Researcher: An isoleucine sits in the middle of a loop at our site on YiiM, a MOSC domain protein from Gammaproteobacteria, with valines and acidic residues nearby.

The target sequence is: MIPLKELLAAVPQQGVVQWIGVRPALRADMIVVEEVEARREAGLTGDHARPSPRNSRQVTFIQWEHLAVVSALIGRPLEPQDLRRNIAVSGINLFSLKNRQFQIGDALFETTGWCQPCSRLEERLGKGTFQAMRGHGGITARALNGGVIRLGDSLTVVE

The starting minibinder is: MSSSSSSSSRGSSRSRRRRLRRIRRSVAAQLLRALKKGDPENAEALLEYLAQQLGMSIEEIKAYLKEQAKREGVDFESYESFFERVARAVSSS

This is the structural model for those sequences.
């Protein structure tokens, strides 16, 4: 019998960066890019997130596969930019990253929590989107070391 | 004090220029929308992004805005003084 601690520790999957976006202002739409610089304790260059060590939401990640789930739940097509997360990653369960560090190239992150949906998604995407996003909204992270993140880069757990 | 060599990637430079132009158009469209709404904070952030992250001069930004305005049937001259105020605010910060 494999102990629960060993089961929880085993994350052999590698994620793949499928989509990258930034918002330069609170009410701006996402700008879709093919690469972005993460800065230590300051989030992503060109993004509106406050550059502070105390900001637990410096960079947001969403599981790529969950775009189809949310789309099905709200009954309408979605583009990745509609969900206003910075980086969409496929091939790994983002819940596996809870309480962990992970790396994309030279950029090092620590998960700081789940990325809760906000009322602005409801205003943009319709009634019921907030609840549809619960459990599918991704994670928040702090950048511990900077680096350039590009489409197709691997995301790996680090301990 | 950085210098970069851009001469080493011939095949990818056309693709990179095409992607940059697409991004520039996208952000310019957002900037035009912010100008139409009279939203100075959003307009300042978008103009700063075009200038600092996408490497555009004020004249290049204005040219993109005029093209976007034509596509939307909007008279850009109606927003030109607001644009100039936004540009001054960005360059003074």

Modeller: All the structures and binding effects here are computed, not measured.

Researcher: What would you expect from Q to N at position 30, in the binder's first helix?

Modeller: Expect weaker binding, likely. Q30 lies against target D29 and hydrogen-bonds to its backbone, while the variant has no reliable pose. Asparagine keeps the amide but is one carbon shorter, so it may not reach.

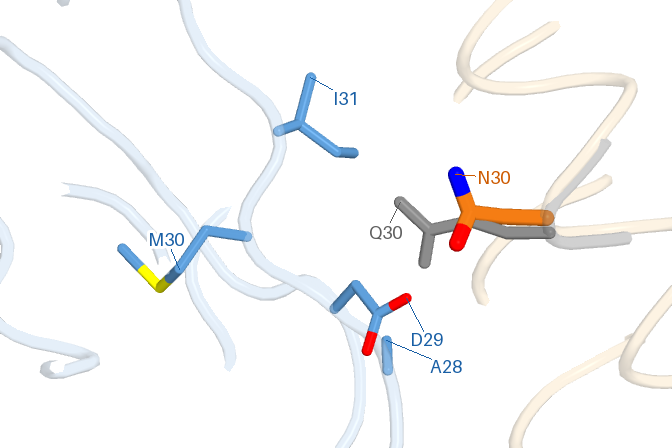
Q to N at position 30 near target D29, with the old side chain gray, the new one orange and target residues blue. Here and below, any dashes link polar atoms that lie close in one sampled model; the discussion ignores those that don't recur across predictions.

Researcher: Rate E to Y at position 41, in the second helix.

Modeller: Highly beneficial, most likely, and it becomes the running best. Glutamate has no lasting contact, whereas tyrosine rests on target R27 and A28, plausibly giving that loop a broad surface to lean on. The pose shifts too: binder R19 leaves target E34, binder R22 settles against it, and binder Q30 gives up its bond to D29.

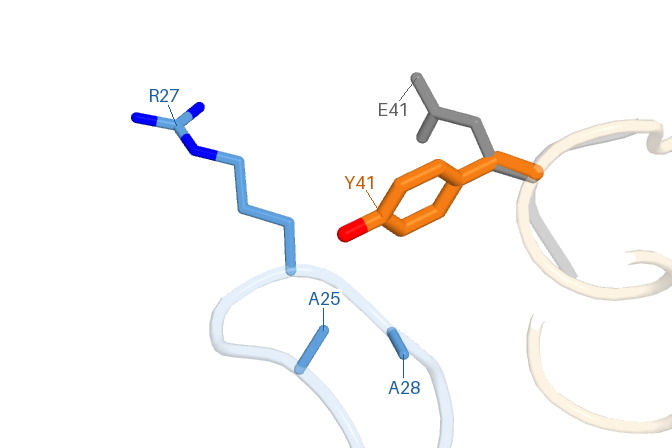
E to Y at position 41, beside target R27 and A28.

Researcher: If we make V to G at position 27 and Y to W at position 41, do we lose affinity?

Modeller: Yes, predicted affinity falls sharply. V27 covers target I31 and Y41 meets R27 and A28, but the variant finds no dependable placement. Glycine removes a side chain and can loosen a helix, while tryptophan adds bulk. Either could be responsible.

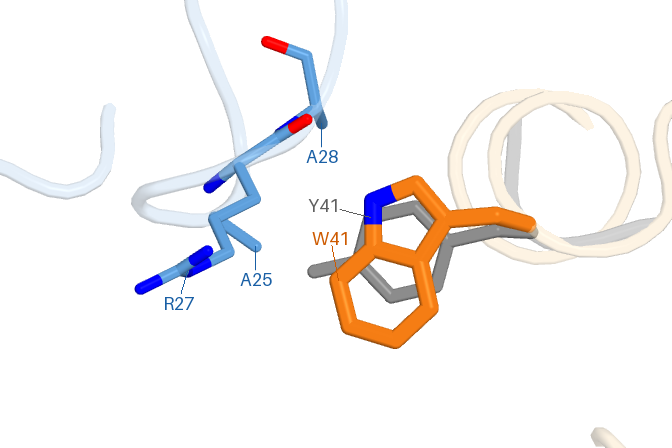
Y to W at position 41, near target R27 and A28.

Researcher: What about Y to D at position 41 alone?

Modeller: Expect much weaker binding. The ring's contacts with target R27 and A28 give way to an uncertain pose. Both acids tried here trail tyrosine, suggesting that a negative charge near R27 cannot replace the ring.

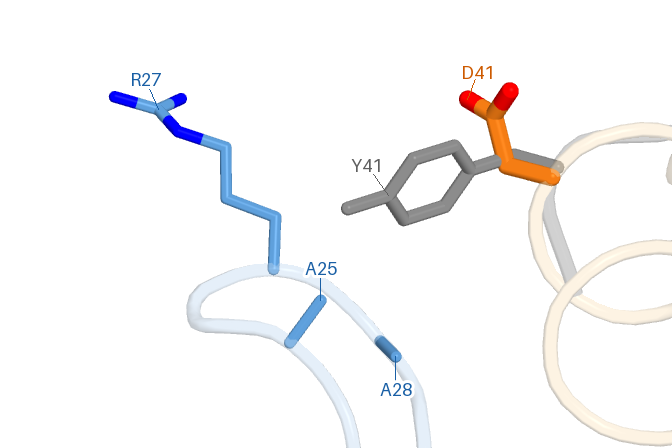
Y to D at position 41, near target R27 and A28.

Researcher: Rate R to L at position 10, in a binder loop.

Modeller: Neutral, most likely, so we keep arginine. Neither side chain holds a contact with the target, and a new one between binder R19 and target R150 makes no apparent difference.

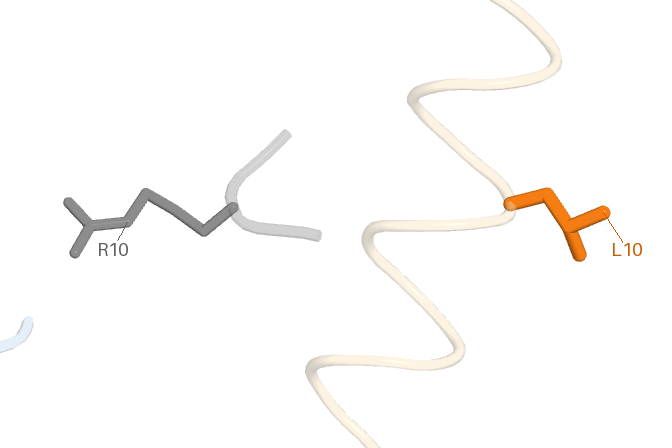
R to L at position 10, with no target residue close enough to show.

Researcher: Does Q to E at position 30 cost affinity?

Modeller: Yes, a great deal in the prediction. In the running best, Q30 touches target V32 and hydrogen-bonds to its backbone; with glutamate, no clear pose emerges. It has the same reach, but lacks the amide's hydrogen-bond donor and brings charge to an acidic region.

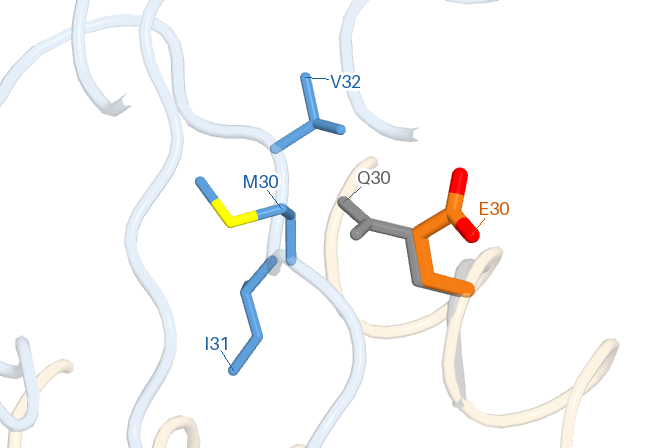
Q to E at position 30, near target V32.

Researcher: What would you expect from S to W at position 26, in the first helix?

Modeller: Far weaker binding, probably. Serine only grazes target V32, and tryptophan leaves the binder without a convincing placement. Its rigid double ring may be too large for the gap.

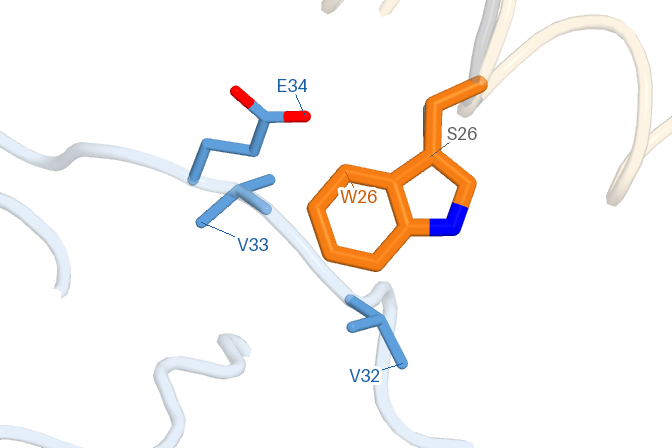
S to W at position 26, near target V32, V33 and E34.

Researcher: Rate N to D at position 42, in the second helix.

Modeller: Very harmful, most likely. N42 hydrogen-bonds to both the side chain and backbone of target D29. Aspartate touches A25 instead, and the pose shifts, returning binder R19 from target E35 to E34. Losing a donor and facing another acid would explain the retreat from D29.

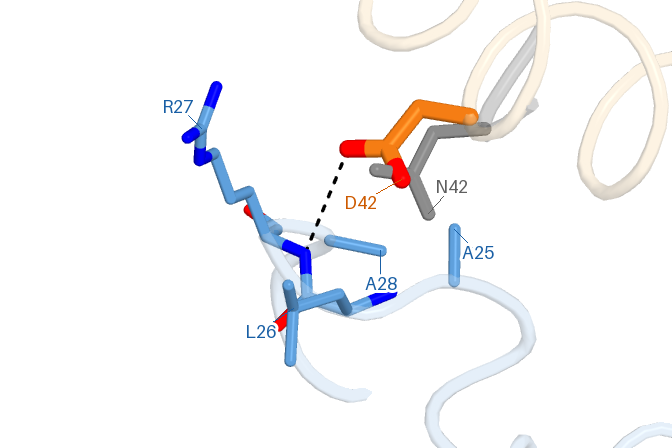
N to D at position 42, near target A25 and A28.

Researcher: With R to K at position 22, do we lose affinity?

Modeller: No, predicted affinity is kept, though arginine stays in the running best. Lysine still lies against target E34 but drops the salt bridge, so that bridge seems dispensable.

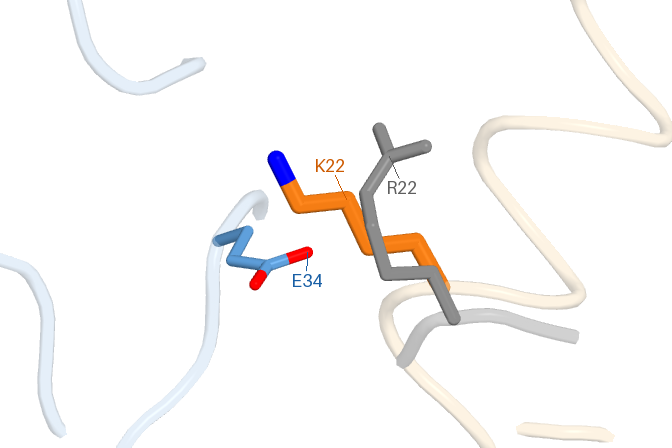
R to K at position 22, beside target E34.

Researcher: What would you expect from Y to K at position 49?

Modeller: Expect much weaker binding. From the second helix, Y49 spans target V22, I31, V33 and G46, whereas the lysine variant has no settled pose. A thin, charged chain is probably a poor cover for that nonpolar patch.

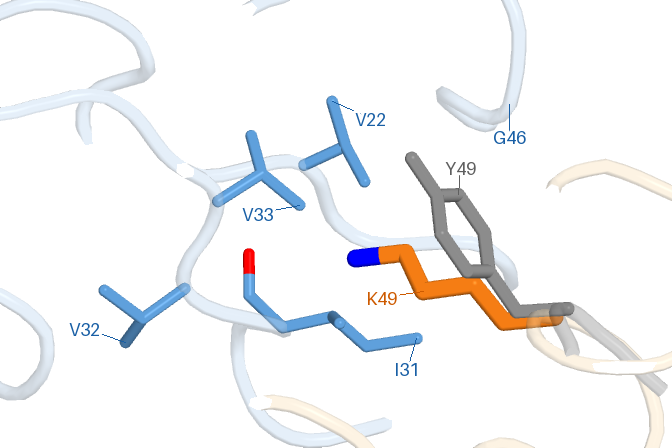
Y to K at position 49, near target V22, I31, V33 and G46.

Researcher: Rate R to Q at position 19 together with A to F at position 45.

Modeller: Strongly harmful, most likely. R19 forms a salt bridge with target E35, and A45 brushes P24, A28 and I31. The variant cannot be placed reliably. Glutamine forfeits the charge and phenylalanine may crowd the loop, but their effects are inseparable here.

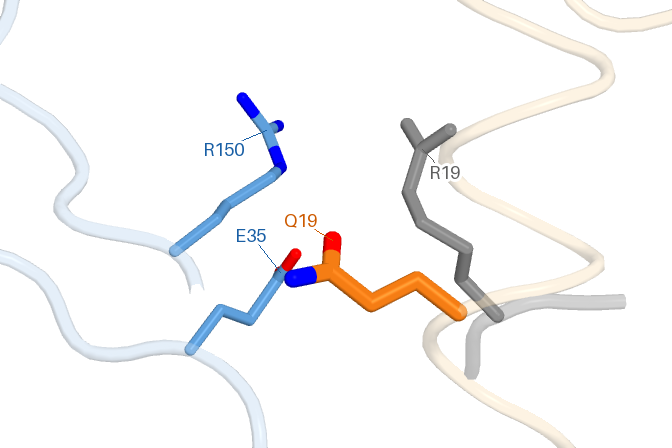
R to Q at position 19, near target E35 and R150.

Researcher: If we make I to M at position 23, does affinity drop?

Modeller: No, we gain it in the prediction, and this is the new running best. Isoleucine touches target E35, while methionine extends across V33, E34 and E35. Its longer, flexible chain seems to follow that surface better.

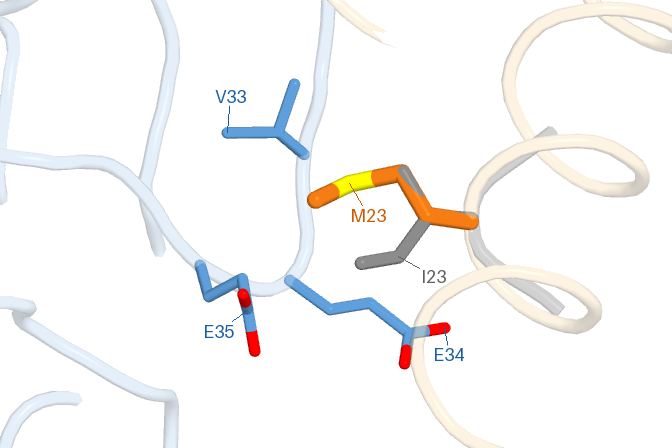
I to M at position 23, beside target V33, E34 and E35.

Researcher: What would you expect from S to L at position 26 with Y to Q at position 64?

Modeller: Stronger binding, probably, and both are carried forward. Where serine skims target V32, leucine nestles against V33 and E34, perhaps filling a space that tryptophan overfills. Position 64, in the third helix, has no stable target contact either way, so leucine is the likelier cause, though no variant isolates it.

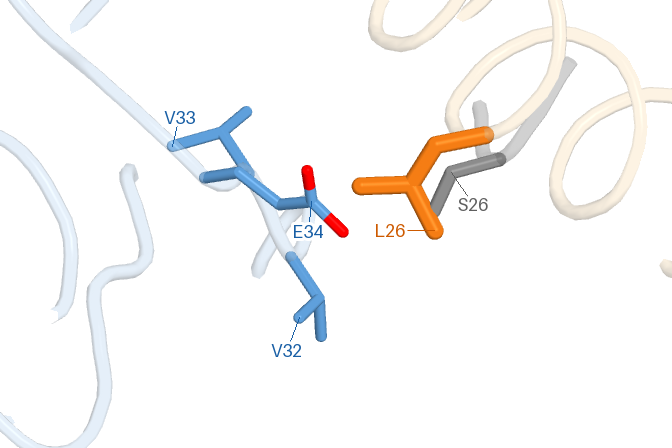
S to L at position 26, beside target V32, V33 and E34.

Researcher: Rate R to H at position 19 plus L to M at position 46.

Modeller: Very harmful, most likely. Arginine bridges to target E35 and leans on R150 despite their like charges; the shorter, mostly neutral histidine scarcely reaches E35. Position 46 touches target I31 with either side chain. That points to the lost bridge, without clearing methionine.

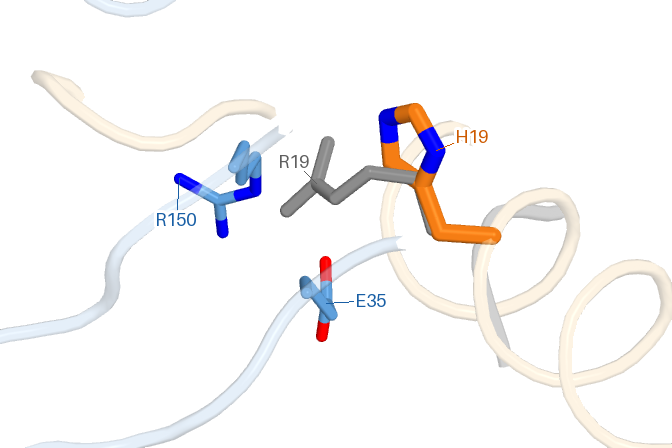
R to H at position 19, near target E35 and R150.

Researcher: Do we lose affinity with G to D at loop position 11?

Modeller: No, it is predicted to hold about level, and glycine stays. Glycine makes no regular contact, and aspartate only brushes target R150, perhaps too loosely for the opposite charges to matter.

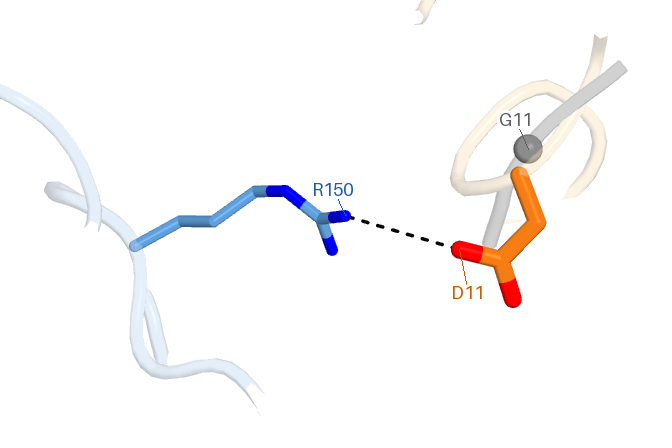
G to D at position 11, near target R150.

Researcher: What would you expect from E to K at position 44, L to V at 46, Q to I at 53 and S to K at 78?

Modeller: Expect stronger binding, probably; all four enter the running best. Glutamine at 53 touches target G46, and isoleucine adds T45, plausibly through more nonpolar contact. Valine preserves the contact with target I31, which binder Q30 now joins. Positions 44 and 78 stay clear of the target, though added positive charge could suit this acidic site. No single substitution can take the credit.

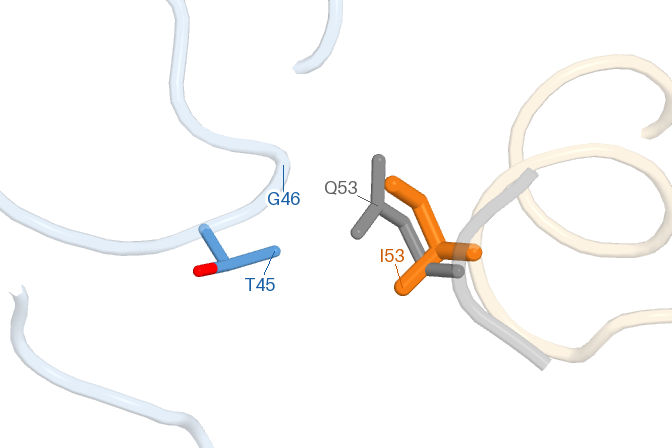
Q to I at position 53, beside target T45 and G46.

Researcher: Rate D to L at position 39, Y to F at 41, N to S at 42 and A to I at 45.

Modeller: Severely harmful, most likely. In the running best, Y41 hydrogen-bonds to the backbone of target L26, N42 bonds to D29, and A45 touches P24. The variant has no trustworthy pose. Leucine removes the like charge of binder D39 near D29, but the missing tyrosine hydroxyl, shorter serine or bulkier isoleucine could each outweigh that.

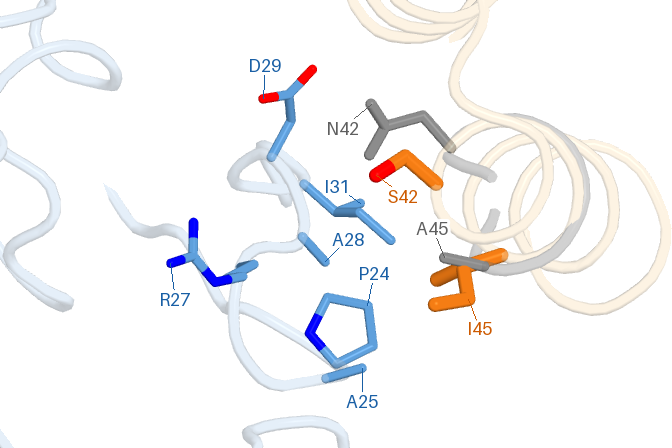
A to I at position 45 and N to S at position 42, near target P24, A28, D29 and I31.

Researcher: Which design is best overall, and what does this target want?

Modeller: The best combines Y41, M23, L26, Q64, K44, V46, I53 and K78. It has a confident modelled interface and is predicted to bind far better than the start.

Its sequence is: MSSSSSSSSRGSSRSRRRRLRRMRRLVAAQLLRALKKGDPYNAKAVLEYLAQILGMSIEEIKAQLKEQAKREGVDFEKYESFFERVARAVSSS

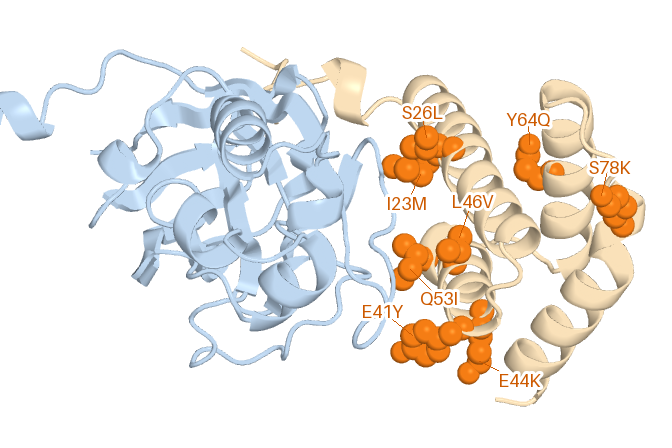
The final complex, with the target pale blue, the binder pale orange and side chains differing from the start as orange spheres.

The predictions favor two helices covering the target's nonpolar patch: binder Y49, V27 and V46 around I31, medium-sized M23 and L26 along V33 and E34, and probably I53 at T45 and G46. Around that, they favor tyrosine at binder position 41 against the L26 to A28 loop, neutral amides at 30 and 42 for target V32 and D29, and probably arginine at 19 for E35.

They argue against acids at binder positions 30, 41 and 42, a shorter amide at 30, lysine at 49 and tryptophan at 26. Bulk at 45 and glycine at 27 are also suspect, though both appear only alongside other substitutions.